# Replacements in a minibinder against bacterial dTTP/UTP pyrophosphatase

The target, a bacterial dTTP/UTP pyrophosphatase: MNLDKTIILASNSPRRKELLTNLGIPFEVRLKEVDESYSPELVKAEVAEYLAAHKATAYQEDLQPNEVLITADTIVCLDDKVLNKPYDHAEATRMLTHLSGRSHEVYTGVCLMSTEKSLVFHDVTTVHFRELSRDEIDYYINNYKPFDKAGSYGAQDWLGMVGIERIEGSYFNVMGLPVHRLYEELLSF

The starting minibinder, 64 residues long: SQDDALLFIYARYFAAGRNDVSVRLARVLLKLARPSPAVRRSPEYRRFKRQLERHLREAARRAR

Modelled complex:
């Protein structure tokens, strides 16, 4: 792979670092504090795309001519509602109870930005949960502490292994990056 | 400001020929954008604003 550019990942997510590493693309991590608020008028993919682009704005003045920045934002949507990170056990329990036995959508928005151009895109994956028992939900929250995860779960951990019946779309999009699309866009950026 | 920078990110996106911004997002960008006087006068912002307004007009025609 011939990349004459320095790839900057603007994410502290271990999952996104792992995904980009496994693509075989050398990159550096650069982190900045970013306000993650968004207009309540936005829905689904619009939220994910907006948040990825908004994160990128924090880096605009620091970018060098040979750098390509990657930002991303992953959201979990049940119907038209965005499920945020739960702040306590009770909220995580309510979220997982709501997701139980139903399908939901995971959107990841991505922004690529250089000093001369930018691109914003998203991917969507539908995740189907089987019915989860209260004991399973409690076991998961107590042992995996999913308070840093939108929708109160990670597809790559125990709940993904035992609770997800089917995925329509990219599994890696659920982990935090639509790597099939990201790889193609990076090659042509 | 971050609002100014966000507008320029989307302006570059439109300049590259990628015009798939949704009607809802386009409306939010126009409403949310409180551009500084310097940004309001810039050619990049004026081009972006025209493109967004055209996008909204096209979406309105499709809804008829």
């Amino acid at each position: 792979m011939n990349l004459d550019k320095t790839i900057i990942l603007a994410s502290n997510s271990p999952r996104r670092k792992e995904l980009l590493t496994n693509l075989g693309i050398p990159f550096e991590v650069r982190l900045k504090e970013v306000d993650e608020s968004y207009s309540p008028e936005l829905v689904k993919a619009e939220v994910a795309e907006y948040l990825a682009a908004h994160k990128a704005t924090a880096y605009q003045e620091d970018l060098q001519p040979n750098e390509v920045l990657i930002t991303a934002d992953t959201i979990v949507c049940l119907d038209d509602k965005v499920l945020n990170k739960p702040y306590d056990h009770a909220e995580a329990t309510r979220m997982l109870t709501h997701l139980s036995g139903r399908s939901h959508e995971v959107y990841t928005g991505v922004c690529l930005m250089s000093t001369e151009k930018s691109l914003v895109f998203h991917d969507v994956t539908t995740v189907h949960f089987r019915e989860l028992s209260r004991d399973e939900i409690d076991y998961y929250i107590n042992n995996y502490k999913p308070f840093d995860k939108a929708g109160s779960y990670g597809a790559q951990d125990w709940l993904g292994m035992v609770g997800i019946e089917r995925i329509e779309g990219s599994y890696f999009n659920v982990m935090g990056l639509p790597v099939h699309r990201l790889y193609e866009e990076l090659l042509s950026f | 400001s971050q609002d100014d920078a966000l507008l320029f990110i989307y302006a570059r996106y439109f300049a590259a020929g990628r015009n798939d911004v949704s009607v809802r997002l386009a409306r939010v960008l126009l409403k949310l954008a409180r551009p500084s006087p310097a940004v309001r006068r810039s050619p990049e912002y004026r081009r972006f604003k025209r493109q967004l307004e055209r996008h909204l007009r096209e979406a309105a025609r499709r809804a008829r």

All structures and binding outcomes here came from a model, and none was measured.

The site centred on a helical stretch of the target carrying E46, Y50, A53, H54 and T57. The binder's first helix lay against it through Q2, A5, L6, I9 and Y10, and also reached the target's K117 to V120 segment. The second helix met the target loop from S39 to V43, where a greasy patch sat between the acidic E41 and E46. Each mutant was compared with its parent, the best design up to that point.

## 1. R24K

R24K made a poorer predicted binder. In the second helix, R24 had rested against target V43 and formed a salt bridge with E46, whereas the mutant could not be placed with confidence. Lysine keeps the charge, so arginine's reach and broad hydrogen-bonding head may have mattered.

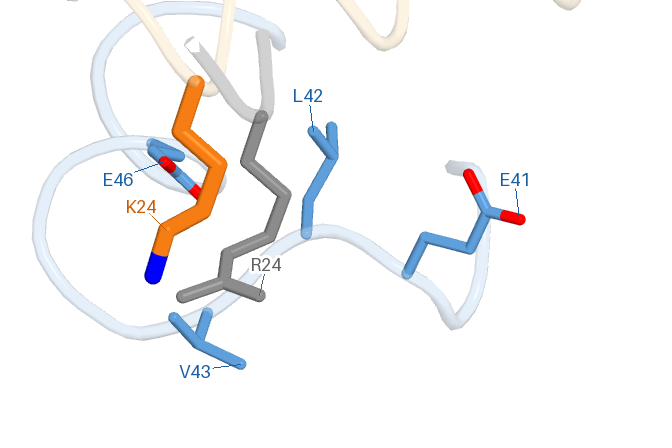
R24K near target E41, L42, V43 and E46, with the old side chain gray, the new one orange and target residues blue. In every panel, a dashed line is a polar contact in that particular model; the text counts only contacts that most of the models share.

## 2. I9Q, R24N, V28M

Together, I9Q, R24N and V28M gave a predicted loss. I9 had nestled among target A56, T57 and M113, and V28 against S39 and L42. No reliable pose emerged. A polar group in a largely greasy spot, a missing salt bridge or methionine's extra length could each have contributed.

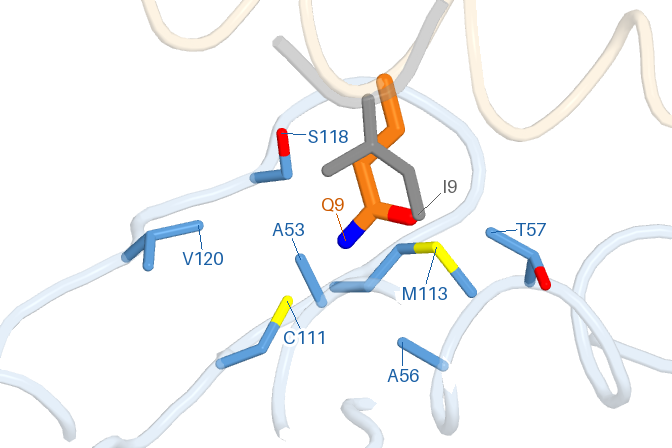
I9Q laid onto the parent's pose, near target A56, T57, M113 and S118.

## 3. R24L, L25R

With R24L and L25R, the design was less likely to bind, by the model. Its placement was uncertain, but shifting arginine along by one residue plausibly cost twice: target E46 lost its charged partner, and a charge replaced the leucine that had touched target L42 and Y50.

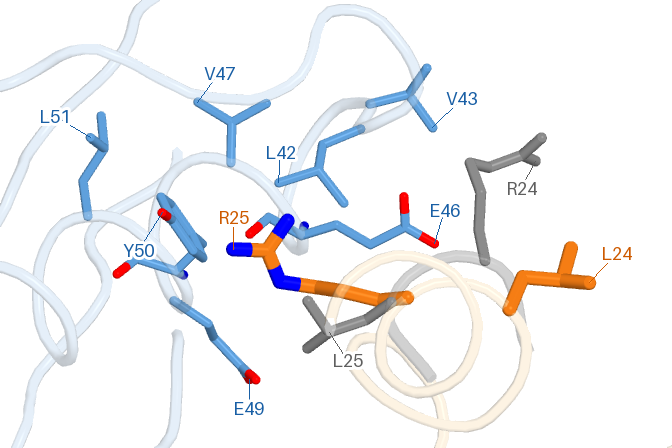
R24L and L25R laid onto the parent's pose, near target L42, E46 and Y50.

## 4. Q2H, L25S

The Q2H, L25S mutant was a poorer predicted binder. Q2 had leaned on target H54, and the new contacts could not be trusted. Small, polar serine seems a weak substitute for leucine beside target L42 and Y50, though its effect was not isolated.

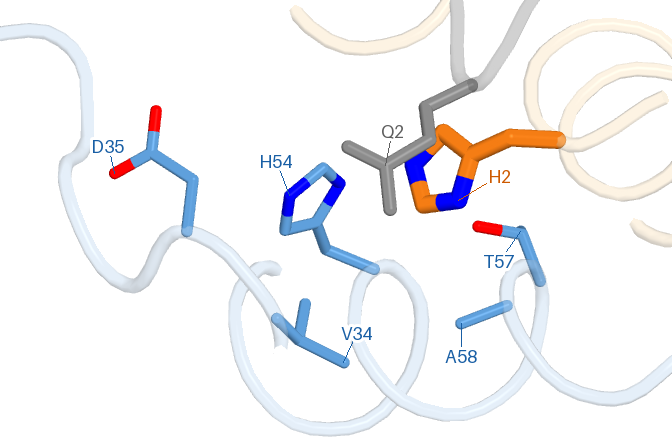
Q2H near target H54, T57 and A58.

## 5. Q2L, R24F

Pairing Q2L with R24F brought a predicted loss. The model found no convincing arrangement. Both replacements traded polar groups for hydrocarbon, and phenylalanine cannot answer the charge of target E46.

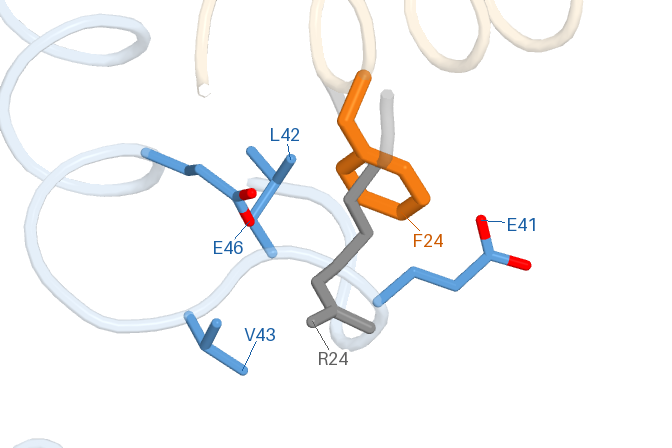
R24F laid onto the parent's pose, near target V43 and E46.

## 6. Q2L, R12M

Q2L and R12M made binding less likely, by the model. These first-helix positions had touched target H54 and K117, respectively. Without a dependable pose, the contacts could not say which replacement hurt.

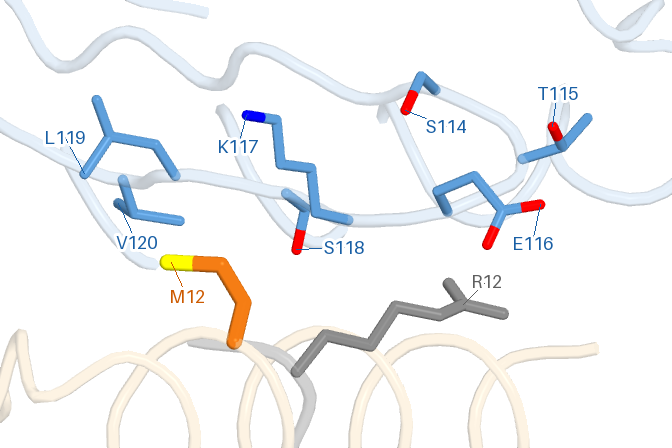
R12M near target E116, K117 and S118.

## 7. F8M, R12G

F8M with R12G produced a better predicted binder, which became the parent. F8 had grazed target Q60 and M8 only brushed S118, while G12 gave up the contact with target K117.

Nearby, I9 gained target C111, Y10 hydrogen-bonded to the backbone of Y50, and Y13 to E49. The same binder residues lost contacts with T57, V120 and L119, respectively. The first helix may have settled more favorably, but neither replacement could take the credit alone.

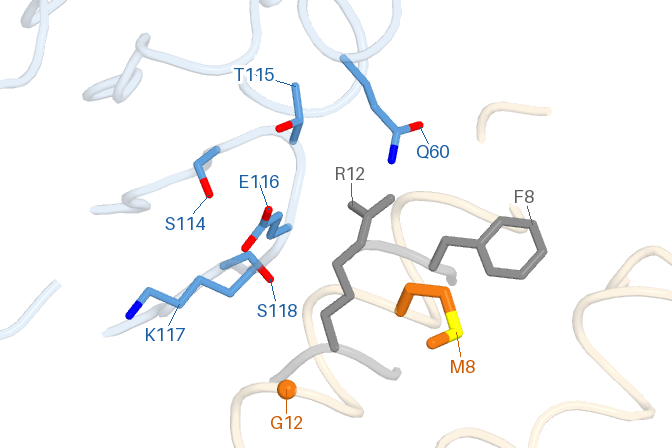
R12G and F8M near target Q60, K117 and S118.

## 8. A5N, L6F, G12Q

Combining A5N, L6F and G12Q caused a large predicted loss. A5 had sat against target T57, and L6 among Y50, A53, H54 and T57; G12 had no regular partner. Every replacement added bulk, so crowding between the helices is a reasonable guess, although the mutant's pose was unresolved.

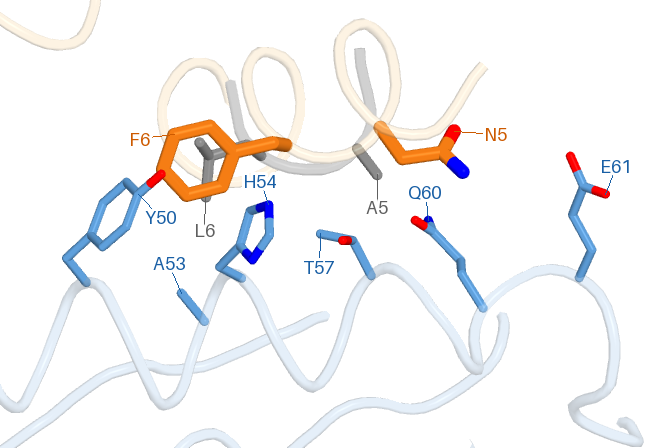
L6F and A5N near target Y50, A53, H54 and T57.

## 9. S22E, R24L

S22E plus R24L yielded a poorer predicted binder. The binder's loop residue S22 had hydrogen-bonded to target E46, alongside R24's salt bridge. The mutant sat differently, with L24 on target E49, Y50 and V120, and E22 skimming Q60 and S118. Adding an acid while removing a base probably disfavored the old position beside E46.

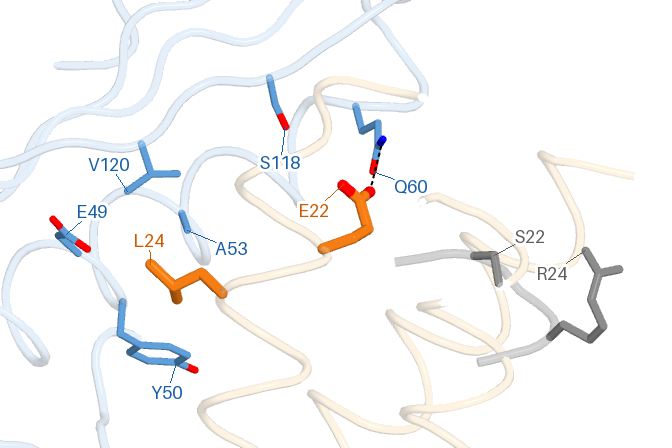
R24L and S22E near target E49, Y50, Q60 and V120, with the old binder laid onto the new pose.

## 10. L6V, R24H

The mutant carrying L6V and R24H was less likely to bind, by the model. The shorter V6 no longer reached target T57, and H24 offered E46 a hydrogen bond in place of a salt bridge. Other contacts came and went, including a new hydrogen bond from D3 to target Y50, but apparently did not compensate.

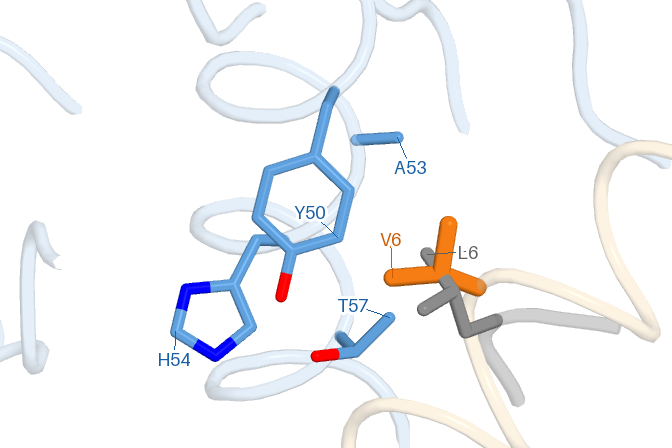
L6V near target Y50, A53, H54 and T57.

## 11. N19K

N19K alone gave a large predicted loss. This binder loop position had made no lasting contact with the target, yet the mutant could not be placed reliably. The contacts did not explain the result.

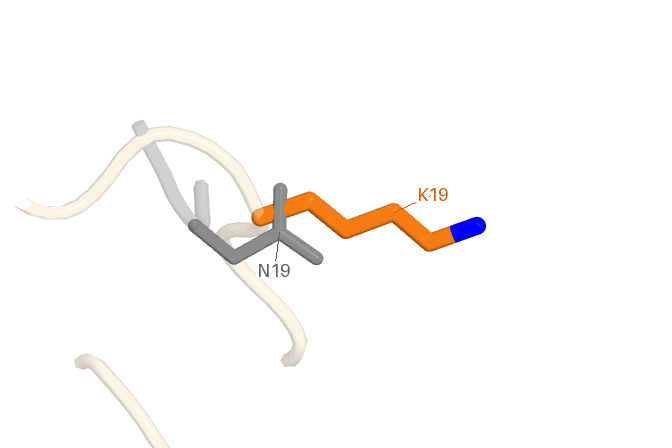
N19K, with no target residue close enough to draw.

## 12. Q2H, R24L

Q2H and R24L made a poorer predicted binder. In the parent, Q2 hydrogen-bonded to target T57, while R24 touched E41 and V43 and paired with E46. The new pose was doubtful, but the result fitted the earlier losses whenever R24 was replaced.

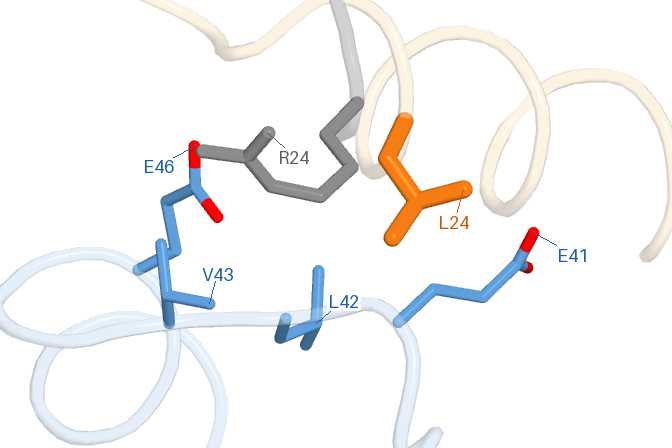
R24L laid onto the parent's pose, near target E41, V43 and E46.

## 13. H55K

H55K brought a large predicted gain and was carried forward. Neither histidine nor lysine at this fourth-helix position touched the target consistently. Elsewhere, Y10 gained packing against target Y50, and I9 lost it against C111 and S118. An indirect effect through the binder's own fold is possible, but these shifts hardly explained so large a change.

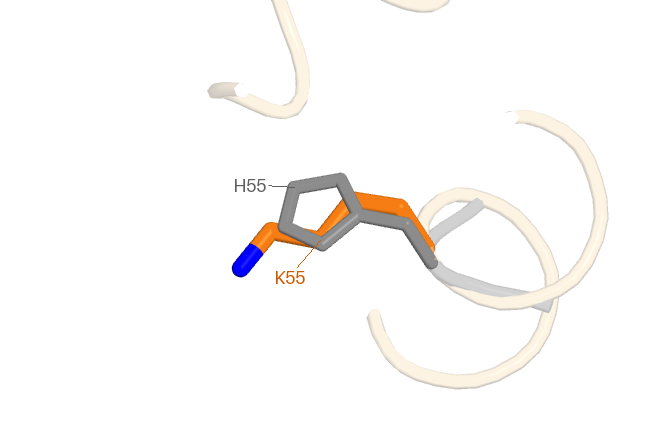
H55K, with the old binder laid onto the new pose and no target residue close enough to draw.

## 14. M8F, N19K, Y45L

With M8F, N19K and Y45L, the mutant was more likely to bind, by the model, and became the parent. These positions, in the first helix, a loop and the fourth helix, held no steady contacts with the target before or after, leaving the gain unexplained.

M8F restored the starting residue. N19K, a large predicted loss alone in an earlier parent, was tolerated here, suggesting that its effect depended on the surrounding sequence.

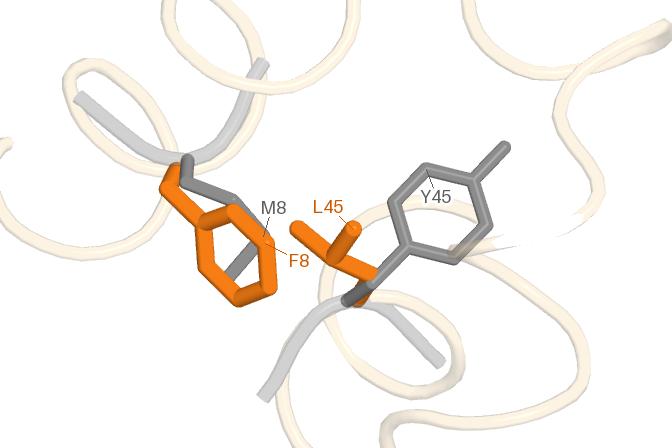
M8F and Y45L, with no target residue close enough to draw.

## 15. A5G

A5G left predicted binding about unchanged, and the parent was kept. Alanine had rested on target T57, whereas glycine only brushed T57 and Q60. That methyl group seemed to contribute little.

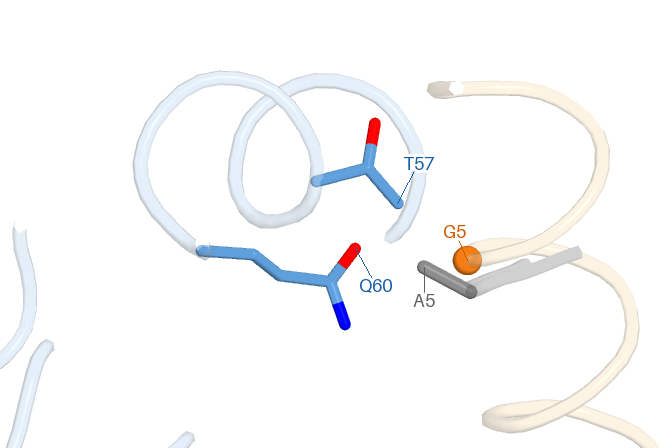
A5G near target T57 and Q60.

## 16. L6I, Y13F, L25M

L6I, Y13F and L25M together gave a predicted loss. I6 and M25 kept the same target partners as the leucines. F13, lacking a hydroxyl, lost the hydrogen bond to target E49 and lay against S118, L119 and V120.

New salt bridges joined R18 to target E185 and K19 to E49, while Y10's packing on target Y50 was among the contacts lost. The missing hydroxyl is a plausible cause, but was not tested alone.

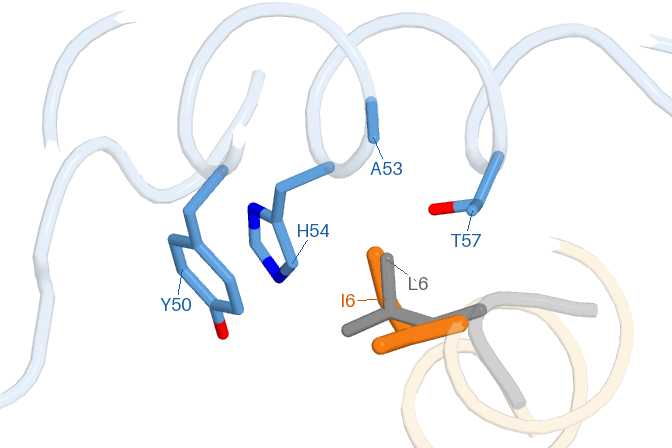
L6I near target Y50, A53, H54 and T57.

## The final design and what the target wants

The best design was mutant 14: SQDDALLFIYAGYFAAGRKDVSVRLARVLLKLARPSPAVRRSPELRRFKRQLERKLREAARRAR

It carried R12G, N19K, Y45L and H55K, and was a far better predicted binder than the start, with a confidently modelled interface.

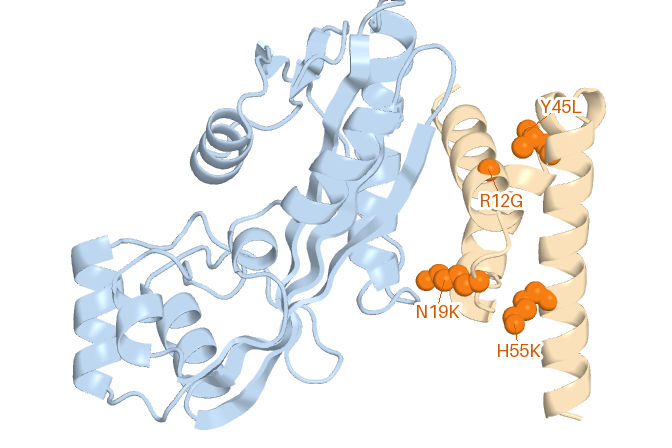
The final complex, with the target pale blue, the binder pale orange and side chains that differ from the start as orange spheres.

Along the target helix, the predictions favor hydrophobic side chains of the original shapes: binder L6 among Y50, A53, H54 and T57, I9 against A53 and M113, and Y10 on Y50. Hydrogen bonds flank this patch, from Q2 to target T57 and from Y13 to E49. Position 5 accepts alanine or glycine.

Around the target loop, they favor greasy L25 and V28 against L42, with polar partners for the acids: S22 and R24 for target E46, and R27 for E41. Arginine at 24 has the clearest support, since even lysine gave a predicted loss; most other preferences rest on combined replacements.

The predictions argue against replacing R24, putting an acid beside target E46, making binder positions 9 or 25 polar, or enlarging 5 and 6. They favor keeping these interface residues and varying those at the rim or beyond, where the replacements in every improved mutant lay.